The nanobody covered two helical stretches of a lipase secretion chaperone from Oxalobacteraceae, along with the loop between them. This surface mixed leucines and alanines with polar and charged side chains. All structures and binding outcomes described here were computed rather than measured.

Target sequence, possibly a single domain: MRAASVGPEAANRLGDVDREQAEWKARIDAYLGERKRLLANSGSSDLSAALQQLRDARFTPDEQRRLAAYEQNP

Starting nanobody: QVQLVESGGGLVQAGGSLRLSCAASGFTVRLNVMYWYRQAPGKEREWVAAIIPGGGITEYADSVKGRFTISRDNAKNTVYLQMNSLKPEDTAVYYCYVYYGREYWGQGTQVTVSA

Predicted starting complex, target first:
């Protein structure tokens, strides 16, 4: 029987700096999942405009400069 | 919780039109890529159309281009599929779909196109 471990440990994982990094990772993971699905389920037409519109909906221009590395190694 | 409910299916003669609706809850249609898929008897589910968040860029499977139009009404949190010039090969169950952290599917609506 395992005792439940709750409270202080969960709270300590999301300090201010750690919360910002976790939120960024969550946004990236969500975007990569959305991108993967869009790429898998589009016709043969020009996908670049659709992907750019998705990026614009999720990220500022500054943030978008950071996406290439994640897209290469999702 | 995320929920997708399709409606508007039915029986229609070849050359006719139908408009499908997908009422969404638990997330905002305007801010997400929304998809239509379909599955004919004995076949794998196939992608039909997508509408991209923001500007309204749309994508279509080659088999439906020029005949089908995906759109959305942000005030009603609803996605539509206008299907024109219907053919018997469009007969299928049509599903609304979103990837929102994971996959979500509606229960589907039957479209039957008679010759």
């Amino acid at each position: 029987m395992r005792a439940a471990s709750v409270g202080p440990e969960a709270a300590n994982r999301l300090g201010d700096v750690d919360r910002e990094q976790a939120e960024w990772k969550a946004r990236i993971d969500a975007y990569l999942g959305e991108r993967k699905r869009l790429l898998a389920n589009s016709g043969s037409s020009d996908l670049s405009a659709a992907l750019q519109q998705l990026r614009d909906a999720r990220f500022t221009p500054d943030e978008q400069r950071r996406l290439a590395a994640y897209e290469q190694n999702p | 919780q995320v929920q997708l409910v399709e409606s508007g299916g039915g029986l229609v003669q070849a050359g006719g039109s139908l408009r499908l609706s997908c009422a969404a809850s638990g997330f905002t249609v305007r801010l997400n890529v929304m998809y239509w898929y379909r599955q004919a008897p004995g076949k794998e589910r196939e992608w039909v159309a997508a509408i991209i968040p923001g500007g309204g860029i749309t994508e279509y499977a080659d088999s439906v281009k020029g005949r089908f139009t995906i759109s959305r009404d942000n005030a009603k949190n609803t996605v539509y599929l206008q299907m024109n010039s219907l053919k018997p090969e469009d007969t299928a169950v049509y599903y609304c779909y979103v990837y929102y952290g994971r996959e979500y599917w509606g229960q589907g609506t039957q479209v039957t196109v008679s010759a």

Numbering runs sequentially along each chain, without an antibody scheme, and every mutation was in the nanobody. Its CDR3 faced the target's Gly33, Glu34 and Arg37, while CDR2 lay along the target's helix from Ala49 to Ala57. CDR1 bridged the helices, and the framework residues Tyr37 and Trp47 met the target's Asn41. Each step was built on, and compared with, the best design so far.

The first step was L31D/G54S/Y100D. Leu31 had hydrogen-bonded through its backbone to the target's Arg58, Gly54 had grazed the target's Gln53, and Tyr100 had no lasting contact. The predicted effect was negative. The variant could not be placed reliably on the target, so contacts offered no explanation.

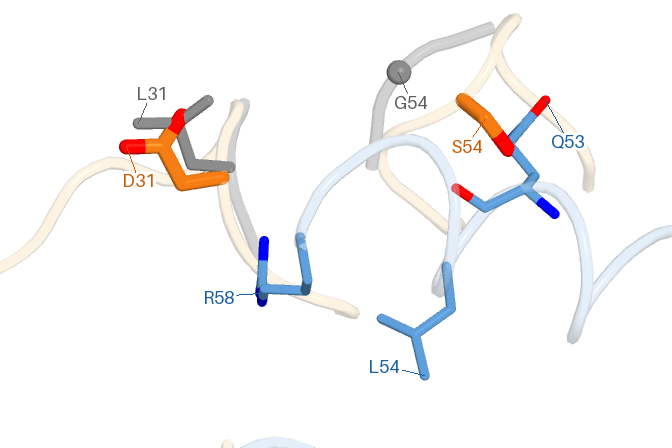
L31D and G54S, overlaid on the earlier pose near target Gln53, Leu54 and Arg58, with old side chains gray, new ones orange and target residues blue. In every panel, a dashed line is a polar contact in that particular model; the text counts only contacts that most of the models share.

V33F/I52P/G56L replaced Ile52, which had rested against the target's Leu38, Ala50, Gln53 and Leu54, and two peripheral residues. This was a poorer predicted binder, with an uncertain placement. Proline restricts the backbone and may have disturbed the hydrogen bond from position 52 to the target's Gln53.

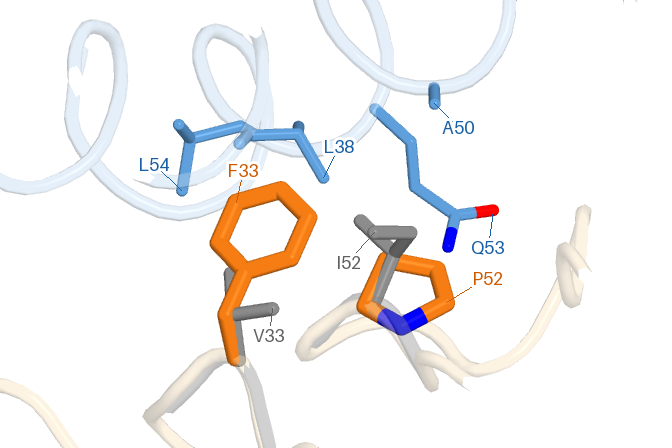
V33F and I52P, overlaid on the earlier pose near target Leu38, Ala50, Gln53 and Leu54.

L31I/G56S altered Leu31, beside the target's Arg58, and Gly56, which had brushed the target's Gln53. The predicted effect was negative, and no dependable complex emerged. Glycine allows backbone angles that other residues resist, so CDR2 may have needed that freedom.

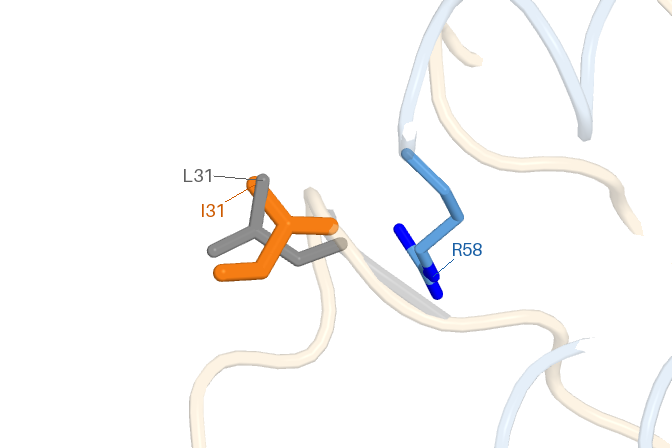
L31I beside target Arg58.

In L31S/P53I/I57L, Leu31 changed along with Pro53, which had covered the target's Leu54 and Ala57, and Ile57, which had covered its Ala49, Ala50 and Gln53. The result was a poorer predicted binder. With its position unresolved, no single mutation could be blamed.

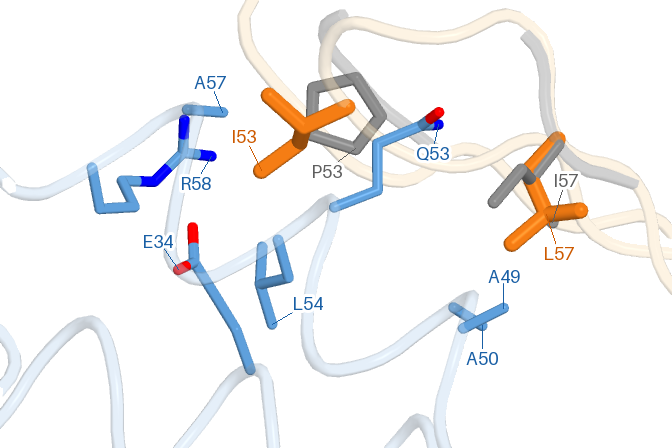
P53I and I57L, overlaid on the earlier pose near target Ala49, Ala50, Gln53, Leu54 and Ala57.

Y97L/Y99K/E103L reworked CDR3. Tyr97 had hydrogen-bonded to the target's Arg37, Glu103 had formed a salt bridge with it, and Tyr99 had lain over the target's Gly33 and Glu34. The predicted effect was negative, with no trustworthy pose. Removing the arginine's polar partners while adding a positive charge nearby was plausibly costly.

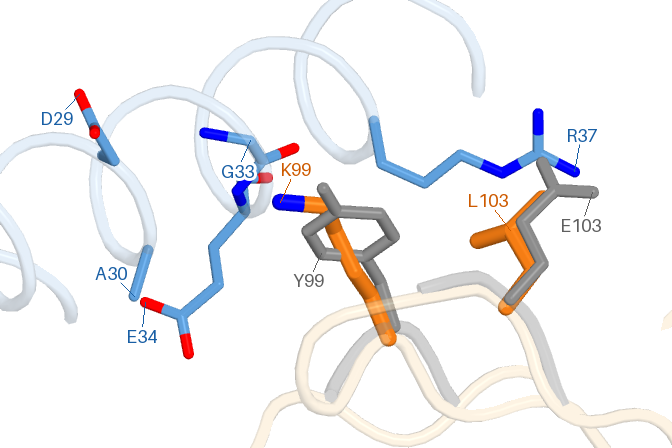
Y99K and E103L, overlaid on the earlier pose near target Gly33, Glu34 and Arg37.

Next came N32L/Y35I/I57P. Asn32 had skimmed the target's Glu34 and Arg58, Tyr35 had leaned on its Arg37 and Leu38, and Ile57 had met its second helical stretch. The variant was a poorer predicted binder and found no clear placement. Losing the broad aromatic ring or stiffening CDR2 could each have contributed.

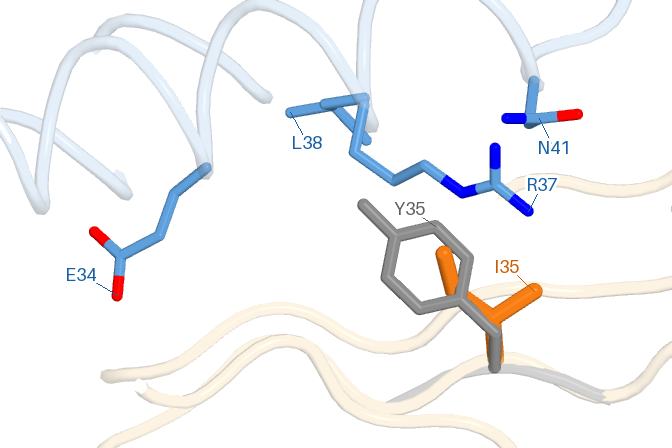
Y35I, overlaid on the earlier pose near target Glu34, Arg37, Leu38 and Asn41.

L31F/G54E/Y97R changed residues next to the target's Arg58, Gln53 and Arg37, respectively. The predicted effect was negative and the binding mode unclear. The nanobody's new Arg97 may have repelled the target's Arg37.

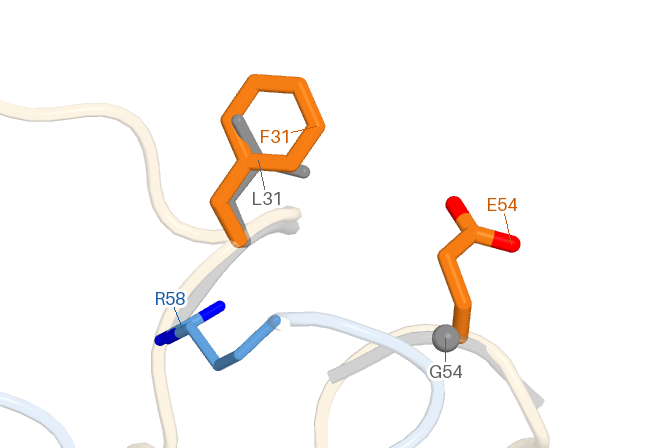
L31F and G54E, overlaid on the earlier pose near target Arg58.

N32S/Y99P shortened the lightly engaged Asn32 and removed the ring that had covered the target's Gly33 and Glu34. It gave a poorer predicted binder, again without a reliable complex. Proline might have distorted CDR3.

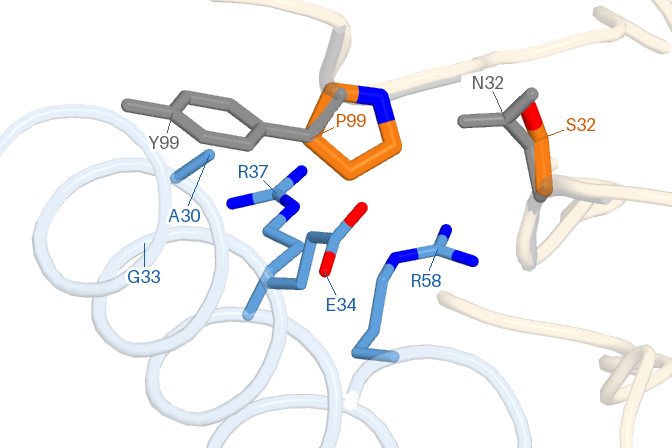
Y99P and N32S, overlaid on the earlier pose near target Gly33, Glu34, Arg37 and Arg58.

Y35W/Y97I/Y99D replaced the tyrosines around the target's Arg37: Tyr35 and Tyr97 had touched it directly, and Tyr99 had sat over the target's Gly33 and Glu34. The predicted effect was strongly positive, and this became the best design so far. Trp35 kept contact with the target's Arg37 and Leu38, Ile97 had no lasting partner, and Asp99 just reached that arginine. The nanobody's Val33 settled against the target's Glu34, while Tyr37 lost its hydrogen bond to the target's Asn41. An acid near the arginine may have helped, but these modest contacts did not explain so large a gain.

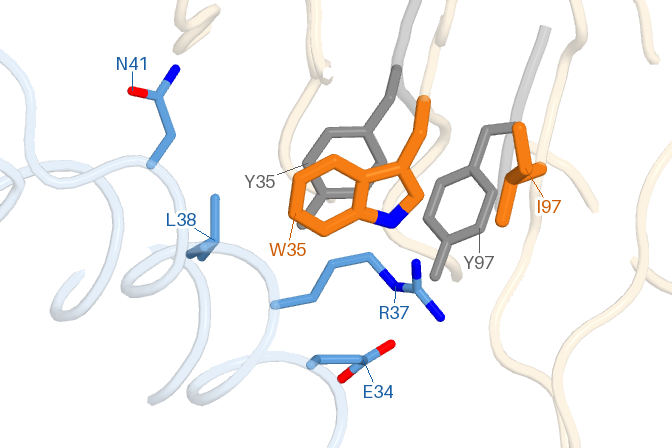
Y35W and Y97I near target Glu34, Arg37, Leu38 and Asn41.

On this new background, P53I/I57Y changed Pro53, over the target's Leu54 and Ala57, and Ile57, over its Ala49, Ala50 and Gln53. The variant was a much poorer predicted binder, with no credible placement. Tyrosine may have been too bulky for that stretch of helix.

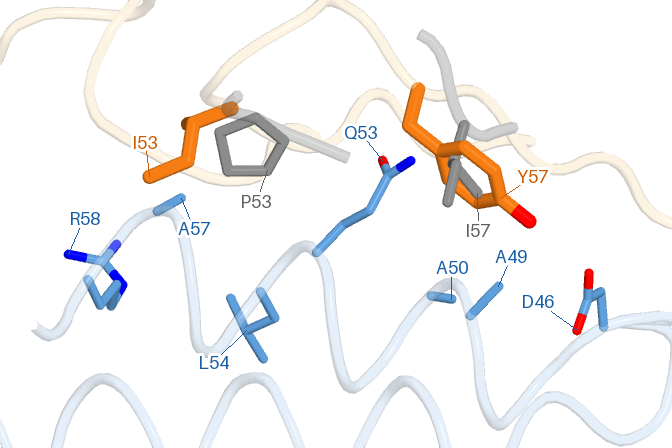
P53I and I57Y near target Ala49, Ala50, Gln53, Leu54 and Ala57.

W35R/P53I/G54R replaced Trp35, which had lain against the target's Arg37 and Leu38, together with Pro53 and Gly54, both near the target's Gln53 and Ala57. The predicted effect was strongly negative, and the pose was uncertain. Arginine at position 35 probably suited neither a like charge nor a nonpolar leucine.

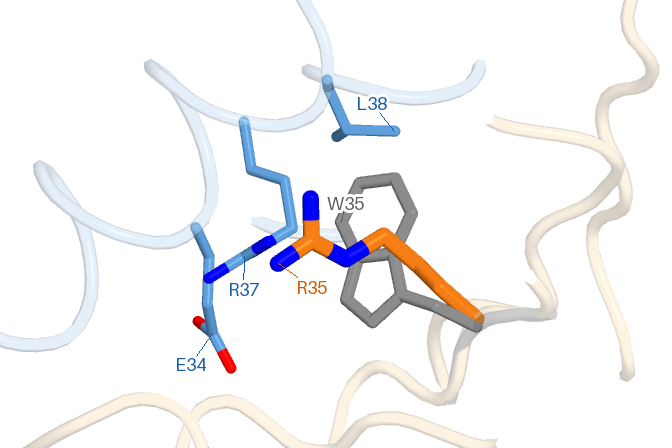
W35R, overlaid on the earlier pose near target Glu34, Arg37 and Leu38.

G55N/I57L/I97L altered Gly55, which had grazed the target's Gln53, Ile57, which had pressed against that residue, and the disengaged Ile97. A poorer predicted binder resulted. Asn55 gained a hydrogen bond to the target's Gln53, Leu97 reached its Arg37, and Glu59 bonded to its Ser45. Leu57 kept the target's Ala49 and Ala50 but lost Gln53. That loss, or giving up a flexible glycine, may have outweighed the new contacts.

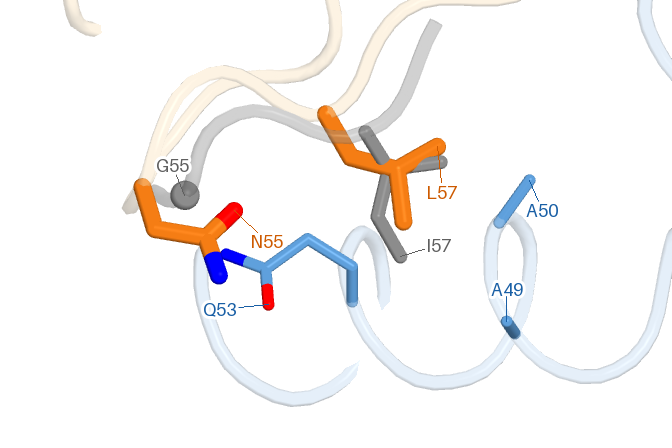
I57L and G55N near target Ala49, Ala50 and Gln53.

Before V33I/I52M/E59R, Val33 had touched the target's Glu34, Ile52 its Leu38, Gln53 and Leu54, and Glu59 its Leu47 and Ala50. The predicted effect was positive, and all three mutations were carried forward. Ile33 shifted to the target's Leu54, Met52 added its Ala50, and Arg59 lay along its Leu47. Hydrogen bonds formed from Asn32 to the target's Arg58 and from Tyr37 to its Asn41, while backbone bonding to its Gln53 moved from positions 52 and 53 to Gly56. The larger isoleucine and flexible methionine may have fitted the nonpolar patch between the helices better.

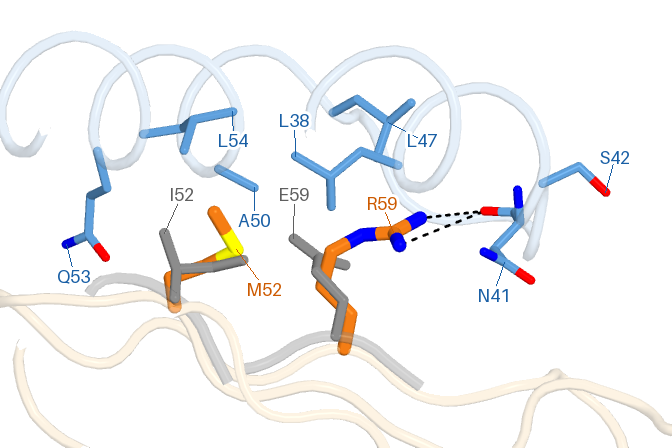
I52M and E59R near target Leu38, Leu47, Ala50, Gln53 and Leu54.

I33V/R59S/I97N shortened Ile33 and Arg59, which had rested on the target's Leu54 and Leu47, and made Ile97 polar at the edge of the target's Arg37. This was a far poorer predicted binder. Asn97 hydrogen-bonded to the arginine, but Ser59 scarcely reached the target's Leu47, and both Val33 and Met52 left its Leu54. The hydrogen bonds from Asn32 and Tyr37 also vanished, suggesting that the interface had loosened broadly.

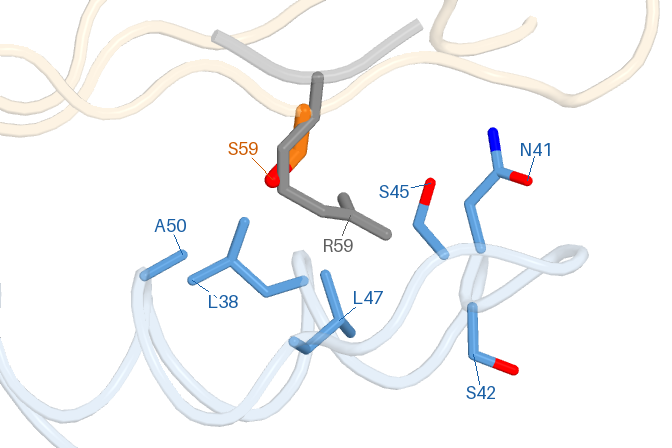
R59S near target Asn41, Ser42, Leu47 and Ala50.

W35Y/M52Y/I57R changed Trp35, against the target's Arg37, Leu38 and Asn41, Met52, between the helices, and Ile57, over the target's Ala49, Ala50 and Gln53. The predicted effect was strongly negative, leaving no dependable pose. A rigid ring at 52 or a charge at 57 may have been a bad match for this largely nonpolar surface.

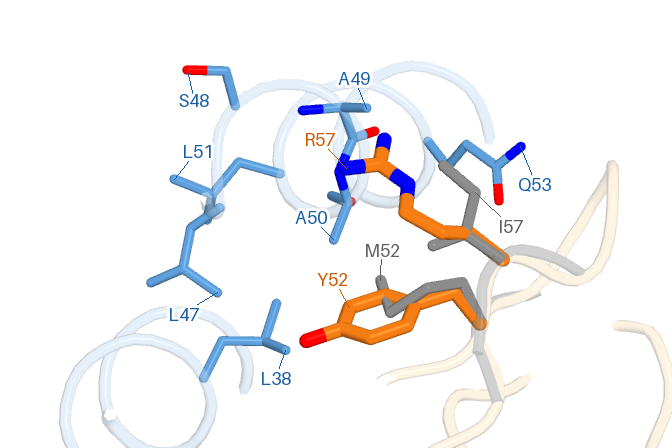
M52Y and I57R, overlaid on the earlier pose near target Leu38, Ala49, Ala50 and Gln53.

N32K/R59E replaced Asn32, hydrogen-bonded to the target's Arg58, and Arg59, lying along its Leu47. The pair made a poorer predicted binder. Lys32 lost the bond, as might be expected between like charges. Glu59 bonded to the target's Ser45 and touched its Leu47 and Ala50, and Ile33 gained its Glu34, but Met52 withdrew from its Leu54. The added contacts apparently did not compensate.

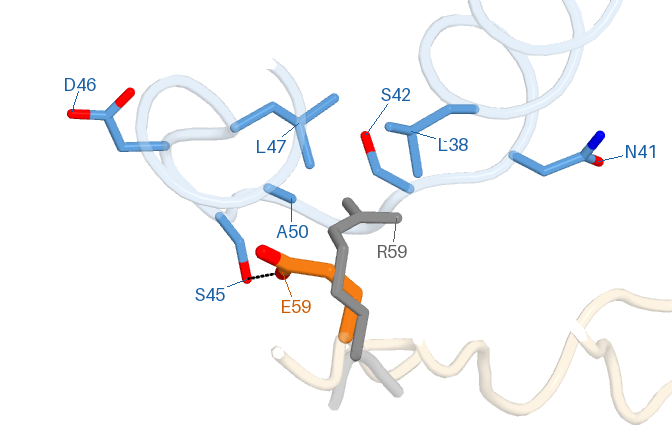
R59E near target Ser45, Asp46, Leu47 and Ala50.

W35Y/P53I changed Trp35, still against the target's Arg37, Leu38 and Asn41, and Pro53, which by then rested only on the target's Ala57. The predicted effect was positive, and both mutations were kept. Tyr35 held the target's Arg37 and Leu38. Ile53 covered the target's Leu54 and Ala57 and made a backbone hydrogen bond to its Gln53, perhaps taking over from Ile33 and Met52, which no longer met that leucine. Tyr37 also closed onto the target's Arg37, and Arg59 onto its Ser44. Both mutations had appeared in losing combinations, showing how little a grouped result says about each member.

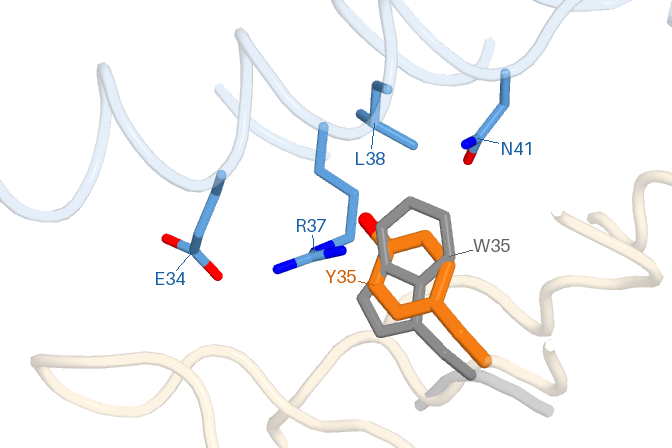
W35Y near target Glu34, Arg37, Leu38 and Asn41.

That variant was the best overall, a far better predicted binder than the start, with a confidently modelled interface. It carried V33I/I52M/P53I/E59R/Y97I/Y99D.

Final nanobody: QVQLVESGGGLVQAGGSLRLSCAASGFTVRLNIMYWYRQAPGKEREWVAAIMIGGGITRYADSVKGRFTISRDNAKNTVYLQMNSLKPEDTAVYYCIVDYGREYWGQGTQVTVSA

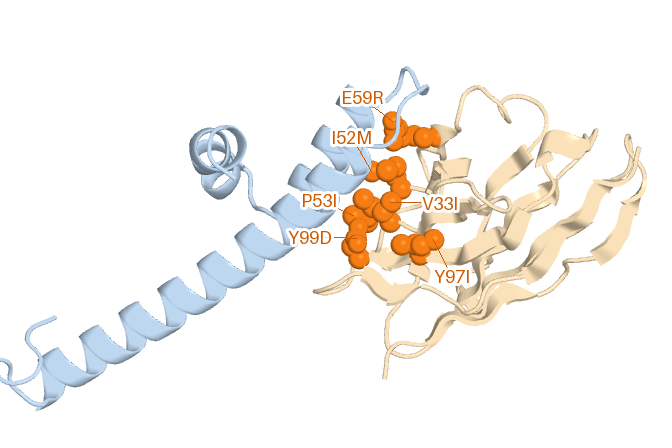
The final complex, with the target pale blue, the nanobody pale orange and side chains differing from the start as orange spheres.

No mutation was tested alone, so the lessons are inferences. The predictions favored surrounding the target's Arg37 with an aromatic ring at nanobody position 35, a hydrogen bond from Tyr37, and salt bridges from Asp99 and Glu103. They favored aliphatic cover for the target's Leu38, Ala49, Ala50, Leu54 and Ala57, supplied by Ile33, Met52, Ile53 and Ile57. Nanobody Trp47 and the long Arg59 held the target's connecting loop, and backbone hydrogen bonds at positions 31 and 53 secured the target's Arg58 and Gln53. They disfavored combinations that put positive charge near the target's arginines, introduced proline at contact positions, replaced Ile57 or the CDR2 glycines at 54 to 56, or gained a hydrogen bond while giving up nonpolar contact.